Engineer: The target is a bacterial tautomerase family protein: MSQVKLYGVREQLLPIRERLSDVVHSCVVDALQFPANKRAHRFFYLDKDDFYWPETASERYVILEFMMMEGRTVETKKRLIHLLYERVCEQLDLAVTDLEICILESPAHNWGFRGMTGDEIQLNYTITI

The starting binder is a nanobody: EVQLQESGGGLVQAGGSLRLSCAASGRSISRFDMGWFRQAPGKEREFVAEILRSGLYSYYADSVKGRFTISRDNAKNTVYLQMNSLKPEDTAVYYCAAKDFLSSEYSYWGQGTQVTVSS

Predicted structure:
Amino acid sequence: MSQVKLYGVREQLLPIRERLSDVVHSCVVDALQFPANKRAHRFFYLDKDDFYWPETASERYVILEFMMMEGRTVETKKRLIHLLYERVCEQLDLAVTDLEICILESPAHNWGFRGMTGDEIQLNYTITI
Amino acid sequence: EVQLQESGGGLVQAGGSLRLSCAASGRSISRFDMGWFRQAPGKEREFVAEILRSGLYSYYADSVKGRFTISRDNAKNTVYLQMNSLKPEDTAVYYCAAKDFLSSEYSYWGQGTQVTVSS
């Protein structure tokens, strides 16, 4: 399971939210081989005075935070990040300095879905991920 | 629609080198992630290498890391696979493939070129 939080300045992020969500999801489906119908994205629109960005960035600065279960290789996670830079920056006309990405992982037993822990579900549907 | 044509295959001694080319037509490959796959007789097709559309990032199967290099030249609409230190187990038909923009699957395939590595 991959959950995504998307942060940016309200006036910059709101107009692009649907396209950004589509592009990010395409990267998740590609890199993590997840089902295309499992999208969990949450947009955090910040007022300009509540969001600081690095000197190398602009008010278009976007932070992507991925939360996912442990188990992917380093190479898979790097490929996800590379795809995000390639697709998001190209499709949203966003500078690479305006995109920052963090992947946070936790063990399967720290996750809950449908009344079960993540390790209970893993036993039911696959080790093929 | 993009059409892909591989070339550069042949017979080579173990330890030798070959460079495969994949010429694309119909569309520019600049918007496509490109890959090489191979299939030995009686085996399933396997991933060899991938290069993303910018040309900045490449990925390899463990069996070829350090020996093979994928590259692209968007101006010539061509993708290459430099194969060094070839082994008999590299013997296969090699296929060029393209993954359309935002797709998770390779949708366009060439006809393949035979690479035979003799001991």

How does it sit on the target?

Analyst: It lies against a helical surface. With residues numbered sequentially along each chain, its CDR2 loop covers target His82, Leu83 and Glu86, while CDR3 reaches from target Val23 and Asp30 across to Arg87 and Gln91. Binder Glu50, Lys65 and Lys99 form salt bridges with target Arg79, Glu75 and Asp30, respectively. All structures and binding effects here are computed, not measured, and may be mistaken.

Engineer: Does mutating the binder's serine 54 to alanine and leucine 56 to proline hurt binding?

Analyst: Yes, predicted binding suffers greatly, and no reliable pose emerges. Alanine lacks the hydroxyl through which Ser54 hydrogen-bonds to target Glu86. Leu56 has no stable contact, but proline could distort the loop. Either may be responsible, and the starting design remains the template.

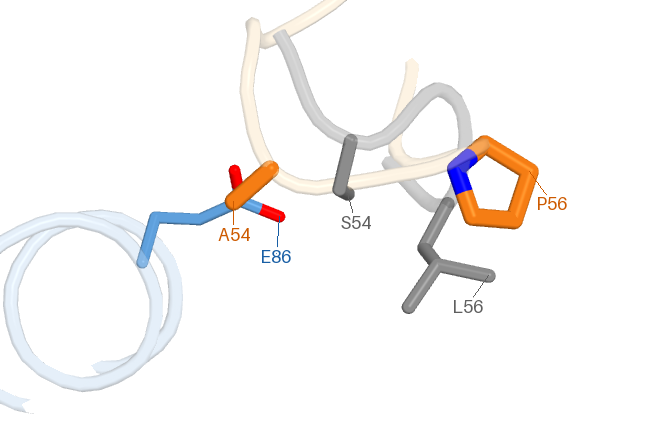
Serine 54 to alanine and leucine 56 to proline are overlaid on the template's pose near target Glu86, with old side chains gray, new ones orange and target residues blue. The close-ups each come from a single predicted structure, whose polar contacts are dashed; the text follows the consensus of the predictions, so the two can differ.

Engineer: What consequence do arginine 53 to histidine and leucine 102 to methionine have?

Analyst: Predicted binding becomes stronger, and this design becomes the template. Arg53 pairs with target Glu90 but sits near the positive Arg87. His53 hydrogen-bonds to target Glu86 and Glu90, plausibly with less repulsion. Met102 gains a backbone hydrogen bond to target Arg87 but loses packing against Val23 and Ser26. Binder Arg31 also gains a salt bridge while Asp33 loses one. Neither mutation can take sole credit.

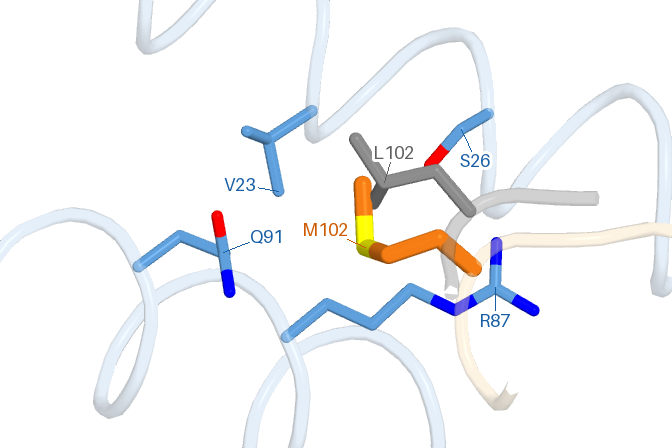
Leucine 102 to methionine is shown with target Val23, Ser26, Arg87 and Gln91.

Engineer: What is the expected outcome of arginine 31 to leucine with aspartate 33 to glutamate?

Analyst: Probably improved binding, so both are carried forward. Leu31 rests against target Glu90, replacing a salt bridge. Glu33 remains near the target's negative Asp30 but restores the bridge to Arg87, perhaps because its extra methylene gives the necessary reach.

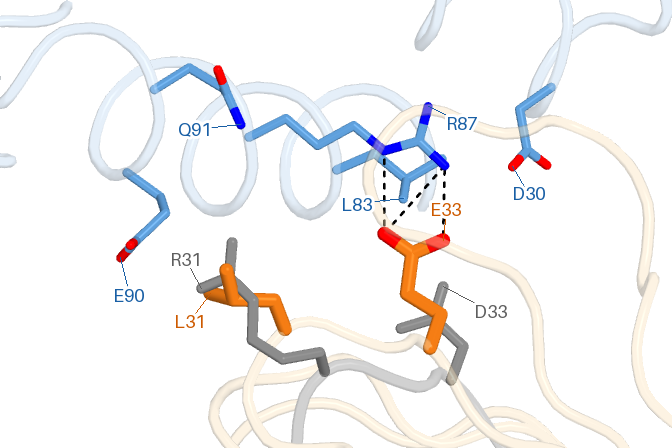
Arginine 31 to leucine and aspartate 33 to glutamate are shown with target Asp30, Leu83, Arg87 and Glu90.

Engineer: Does the tyrosine 57 to tryptophan design bind less well than the template?

Analyst: No, it is predicted to bind better and becomes the template. Both rings lie against target His82 and Glu86. The gain belongs to this mutation alone, though the unchanged partners do not explain it. The larger indole may cover them more fully.

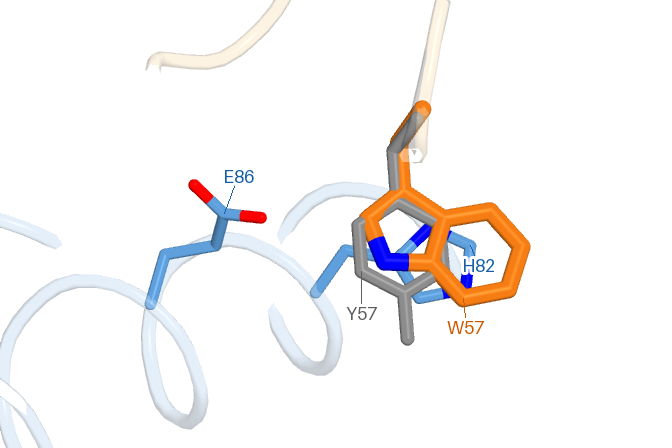
Tyrosine 57 to tryptophan is shown with target His82 and Glu86.

Engineer: Is it correct to say that serine 103 to threonine outperforms the template?

Analyst: No, predicted performance is on par, so Ser103 stays. Both residues hydrogen-bond to target Arg87 through their backbone, which an added methyl group apparently leaves undisturbed.

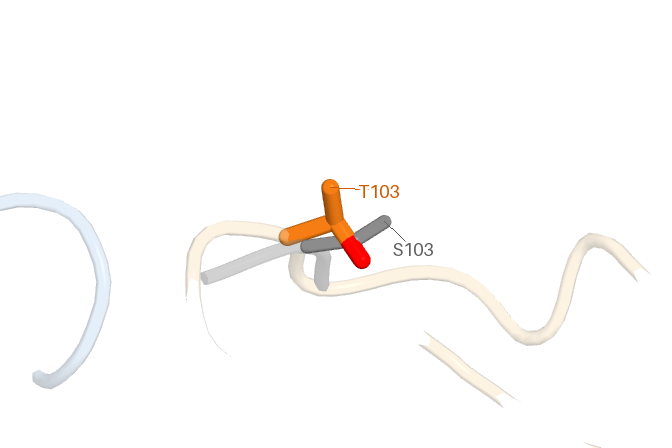
Serine 103 to threonine is shown with no target residue near enough to draw.

Engineer: Do tryptophan 57 to glutamine and tyrosine 59 to alanine hurt binding?

Analyst: Yes, severely in the prediction, which finds no dependable pose. The template's Trp57 covers target His82 and Glu86, while Tyr59 lies against target Glu75 and Arg79 and hydrogen-bonds to His82. Removing both rings probably strips away too much contact surface.

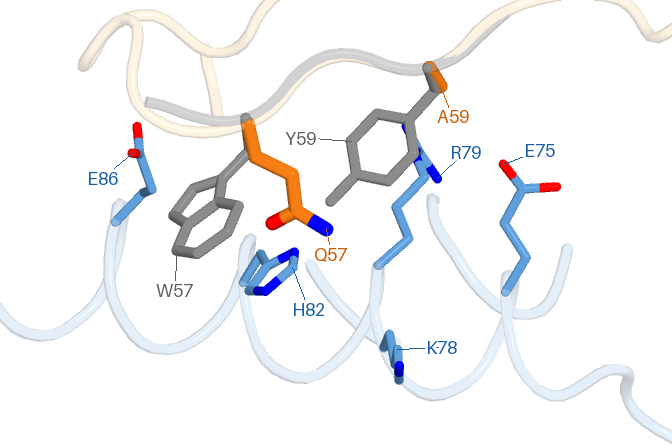
Tryptophan 57 to glutamine and tyrosine 59 to alanine are overlaid on the template's pose near target Glu75, Arg79, His82 and Glu86.

Engineer: What follows from leucine 52 to histidine with serine 103 to glutamate?

Analyst: Modelled binding becomes much weaker, and the binder's placement is uncertain. Leu52 nestles against target His82, Leu83 and Glu86, where a polar ring may fit poorly. Glu103 adds bulk and charge where serine's backbone bonds to target Arg87. Their effects cannot be separated.

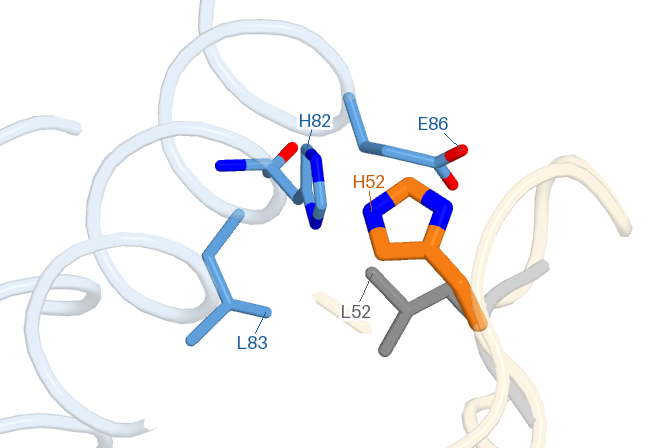
Leucine 52 to histidine is overlaid on the template's pose near target His82, Leu83 and Glu86.

Engineer: What is expected from leucine 31 to alanine and phenylalanine 101 to methionine?

Analyst: Probably unchanged binding, so the template stays. Ala31 loses contact with target Glu90. Met101 keeps phenylalanine's backbone bond to target Arg87 and its packing against Arg87 and Glu90, but not Glu86 or Gln91. This suggests that neither original side chain is essential.

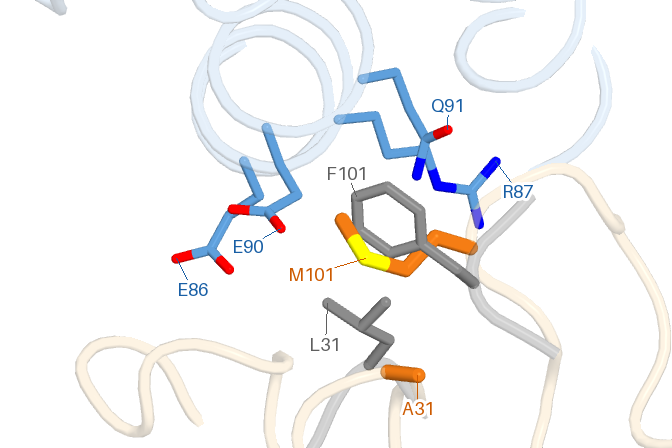
Leucine 31 to alanine and phenylalanine 101 to methionine are shown with target Glu86, Arg87, Glu90 and Gln91.

Engineer: Does the design with glutamate 33 to aspartate and serine 104 to asparagine bind less well?

Analyst: Yes, it is predicted to bind far less well. Asp33 loses the salt bridge to target Arg87 yet stays near Asp30, presumably keeping the repulsion without the attraction. Asn104 touches target Val29 but loses serine's contact with Asp30. Binder His53 also loses backbone-mediated bonds with target Glu86, so the damage may have several sources.

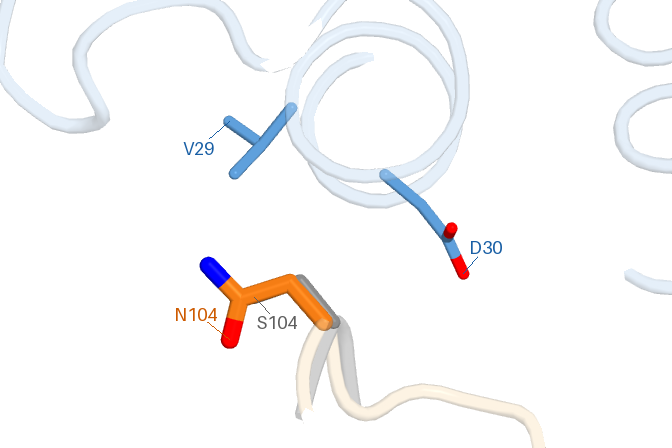
Serine 104 to asparagine is shown with target Val29 and Asp30.

Engineer: Is it fair to say that phenylalanine 101 to isoleucine with methionine 102 to leucine outperforms the template?

Analyst: Yes, it does in the prediction, and it becomes the template. Ile101 only grazes target Gln91, giving up phenylalanine's broad contact. Met102 by now lies against target Val23, Ser26 and Gln91, whereas the restored Leu102 meets target Val23, Arg87 and Gln91 and bonds to Arg87 through its backbone. The pair may let the loop settle better.

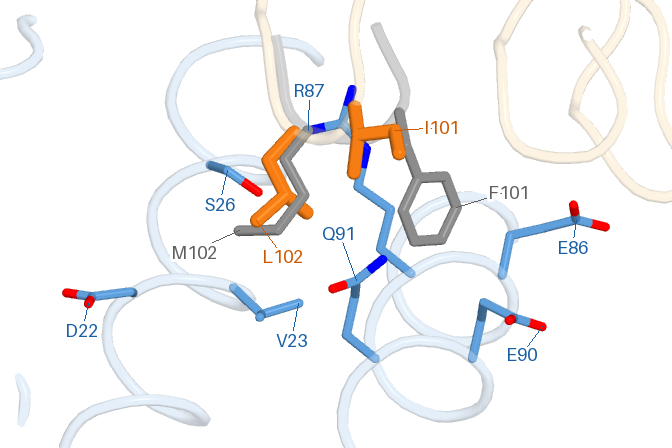
Phenylalanine 101 to isoleucine and methionine 102 to leucine are shown with target Val23, Ser26, Arg87, Glu90 and Gln91.

Engineer: Do leucine 56 to phenylalanine and tyrosine 59 to arginine hurt binding?

Analyst: Yes, they hurt predicted binding. Phe56 loses leucine's faint contact with target Glu86. Arg59 still lies against target Arg79, but now pairs like charges and lacks tyrosine's hydrogen bond to His82. Binder Trp57 picks up that bond while leaving target Glu86, apparently without making up the loss.

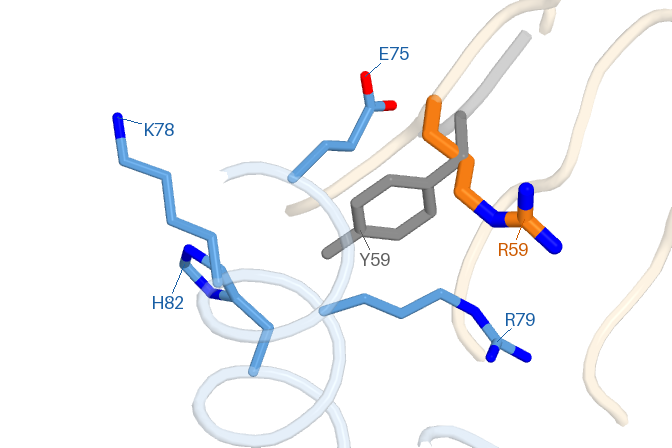
Tyrosine 59 to arginine is shown with target Glu75, Lys78, Arg79 and His82.

Engineer: What consequence do histidine 53 to asparagine and tyrosine 59 to glutamine have?

Analyst: Computed binding becomes far weaker, with no trustworthy pose. His53 hydrogen-bonds to target Glu86 and rests against it and Glu90, while Tyr59 spans target Arg79 and His82. Amides can also hydrogen-bond, but probably cannot reproduce the shape and packing of these rings.

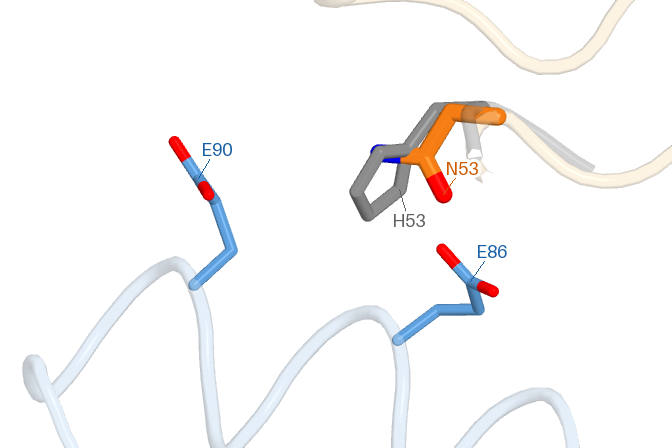
Histidine 53 to asparagine is overlaid on the template's pose near target Glu86 and Glu90.

Engineer: What is the expected outcome of glutamate 33 to threonine with serine 107 to aspartate?

Analyst: Probably diminished binding. Glu33 touches target Leu83 and bridges to Arg87, and the short, neutral threonine does neither. Binder Leu102 also loses its backbone bond to that arginine. Position 107 makes no lasting contact either way, so position 33 is the likelier cause.

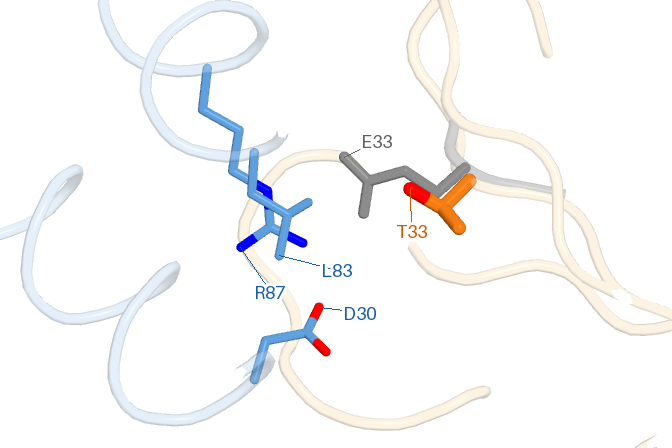
Glutamate 33 to threonine is shown with target Asp30, Leu83 and Arg87.

Engineer: Does the leucine 52 to methionine design bind less well than the template?

Analyst: No, about as well in the prediction, and Leu52 stays. Methionine meets the same target residues, His82, Leu83 and Glu86, suggesting that a flexible hydrophobic chain of similar size can fill this space.

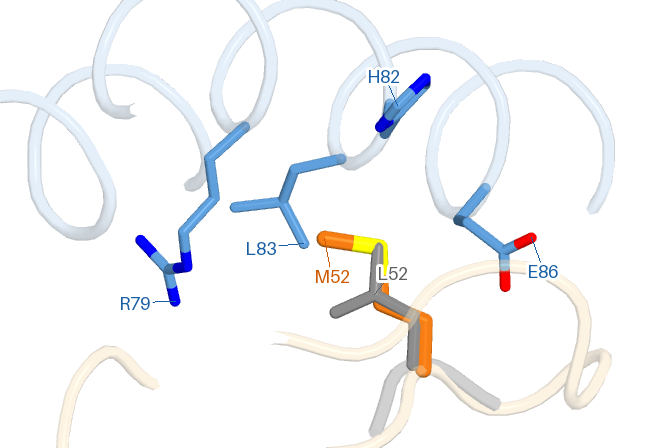
Leucine 52 to methionine is shown with target Arg79, His82, Leu83 and Glu86.

Engineer: Is it correct that leucine 31 to lysine with glutamate 33 to threonine outperforms the template?

Analyst: No, it is predicted to underperform. Lys31 keeps the packing against target Glu90 and adds a salt bridge, but Thr33 again gives up target Leu83 and Arg87, and binder Leu102 again loses its backbone bond. The new bridge seems a poor substitute for the old one.

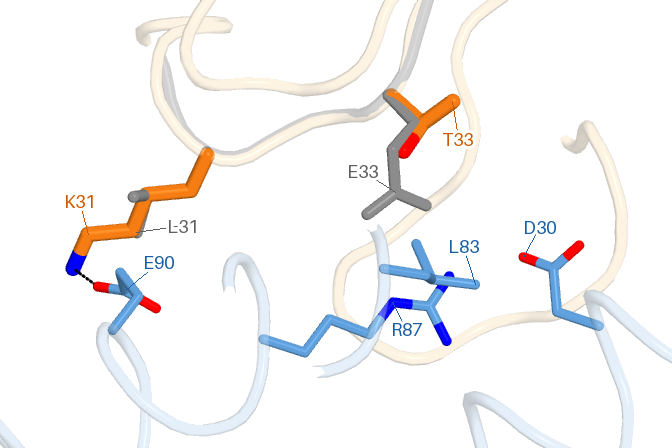
Leucine 31 to lysine and glutamate 33 to threonine are shown with target Asp30, Leu83, Arg87 and Glu90.

Engineer: Do leucine 52 to isoleucine and isoleucine 101 to asparagine hurt binding?

Analyst: Yes, predicted binding falls sharply, leaving no convincing pose to explain why. Isoleucine branches closer to the backbone than leucine and may fit poorly against target His82, Leu83 and Glu86. Ile101 only brushes target Gln91, but a polar replacement could unsettle CDR3.

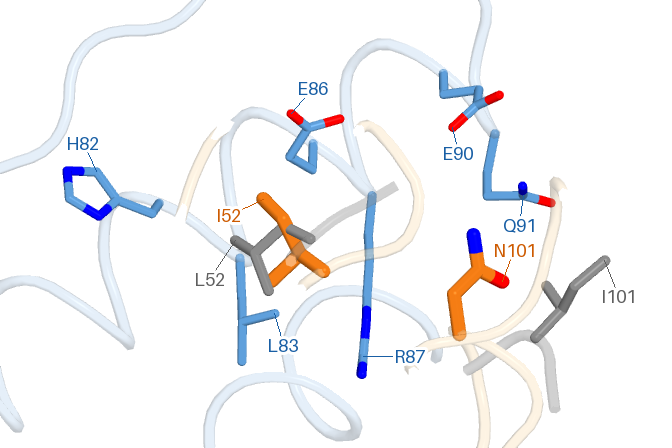
Leucine 52 to isoleucine and isoleucine 101 to asparagine are overlaid on the template's pose near target His82, Leu83, Glu86 and Gln91.

Engineer: What do tyrosine 59 to arginine and serine 104 to alanine do to binding?

Analyst: It becomes much weaker in the model. Arg59 again loses the bond to target His82 and puts positive charge beside Arg79. Ala104 keeps serine's contact with target Asp30 but not Val29. Binder Trp57 and Leu102 also lose contact with target Glu86 and Arg87, respectively, suggesting that both loops loosen.

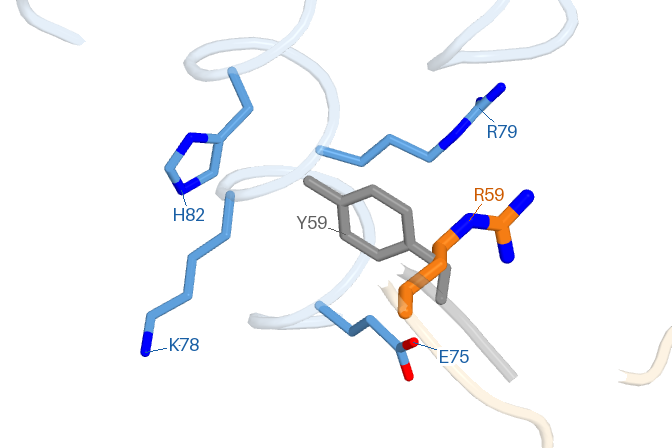
Tyrosine 59 to arginine is shown beside target Glu75, Lys78, Arg79 and His82.

Engineer: Which design is best overall?

Analyst: The template carrying Leu31, Glu33, His53, Trp57 and Ile101, which has a confidently modelled interface and is predicted to bind far better than the start: EVQLQESGGGLVQAGGSLRLSCAASGRSISLFEMGWFRQAPGKEREFVAEILHSGLWSYYADSVKGRFTISRDNAKNTVYLQMNSLKPEDTAVYYCAAKDILSSEYSYWGQGTQVTVSS

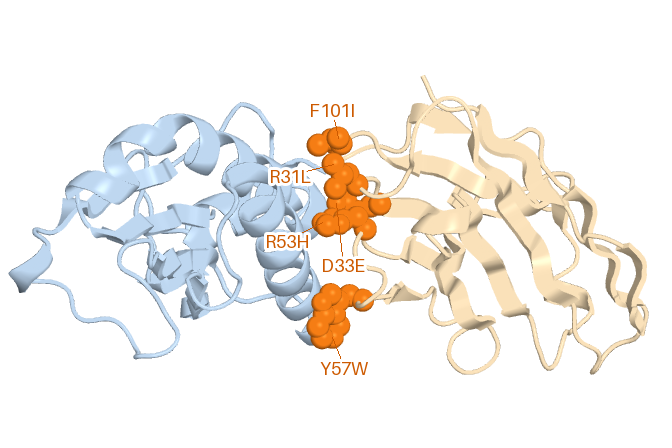
The final complex is shown with the target pale blue, the binder pale orange and side chains that differ from the start as orange spheres.

Engineer: What does this target want from a binder?

Analyst: The predictions favor a close fit along the target helix from Arg79 to Glu90. In CDR2, that means leucine or methionine at 52, His53 and Ser54 to hydrogen-bond with target Glu86, and aromatic Trp57 and Tyr59 around target His82. Target Arg87 appears best served by the binder's long, acidic Glu33 and by backbone bonds from Leu102 and Ser103, with the binder's small Ser104 against target Val29 and Asp30. Binder positions 31 and 101 seem more tolerant, and 103 accepts threonine.

The predictions disfavor shortening the binder's residue 33, placing arginine at 59, removing the CDR2 rings, or putting a polar or beta-branched residue at 52. These warnings come from paired mutations, so each is less certain than the predicted gain from Trp57 alone.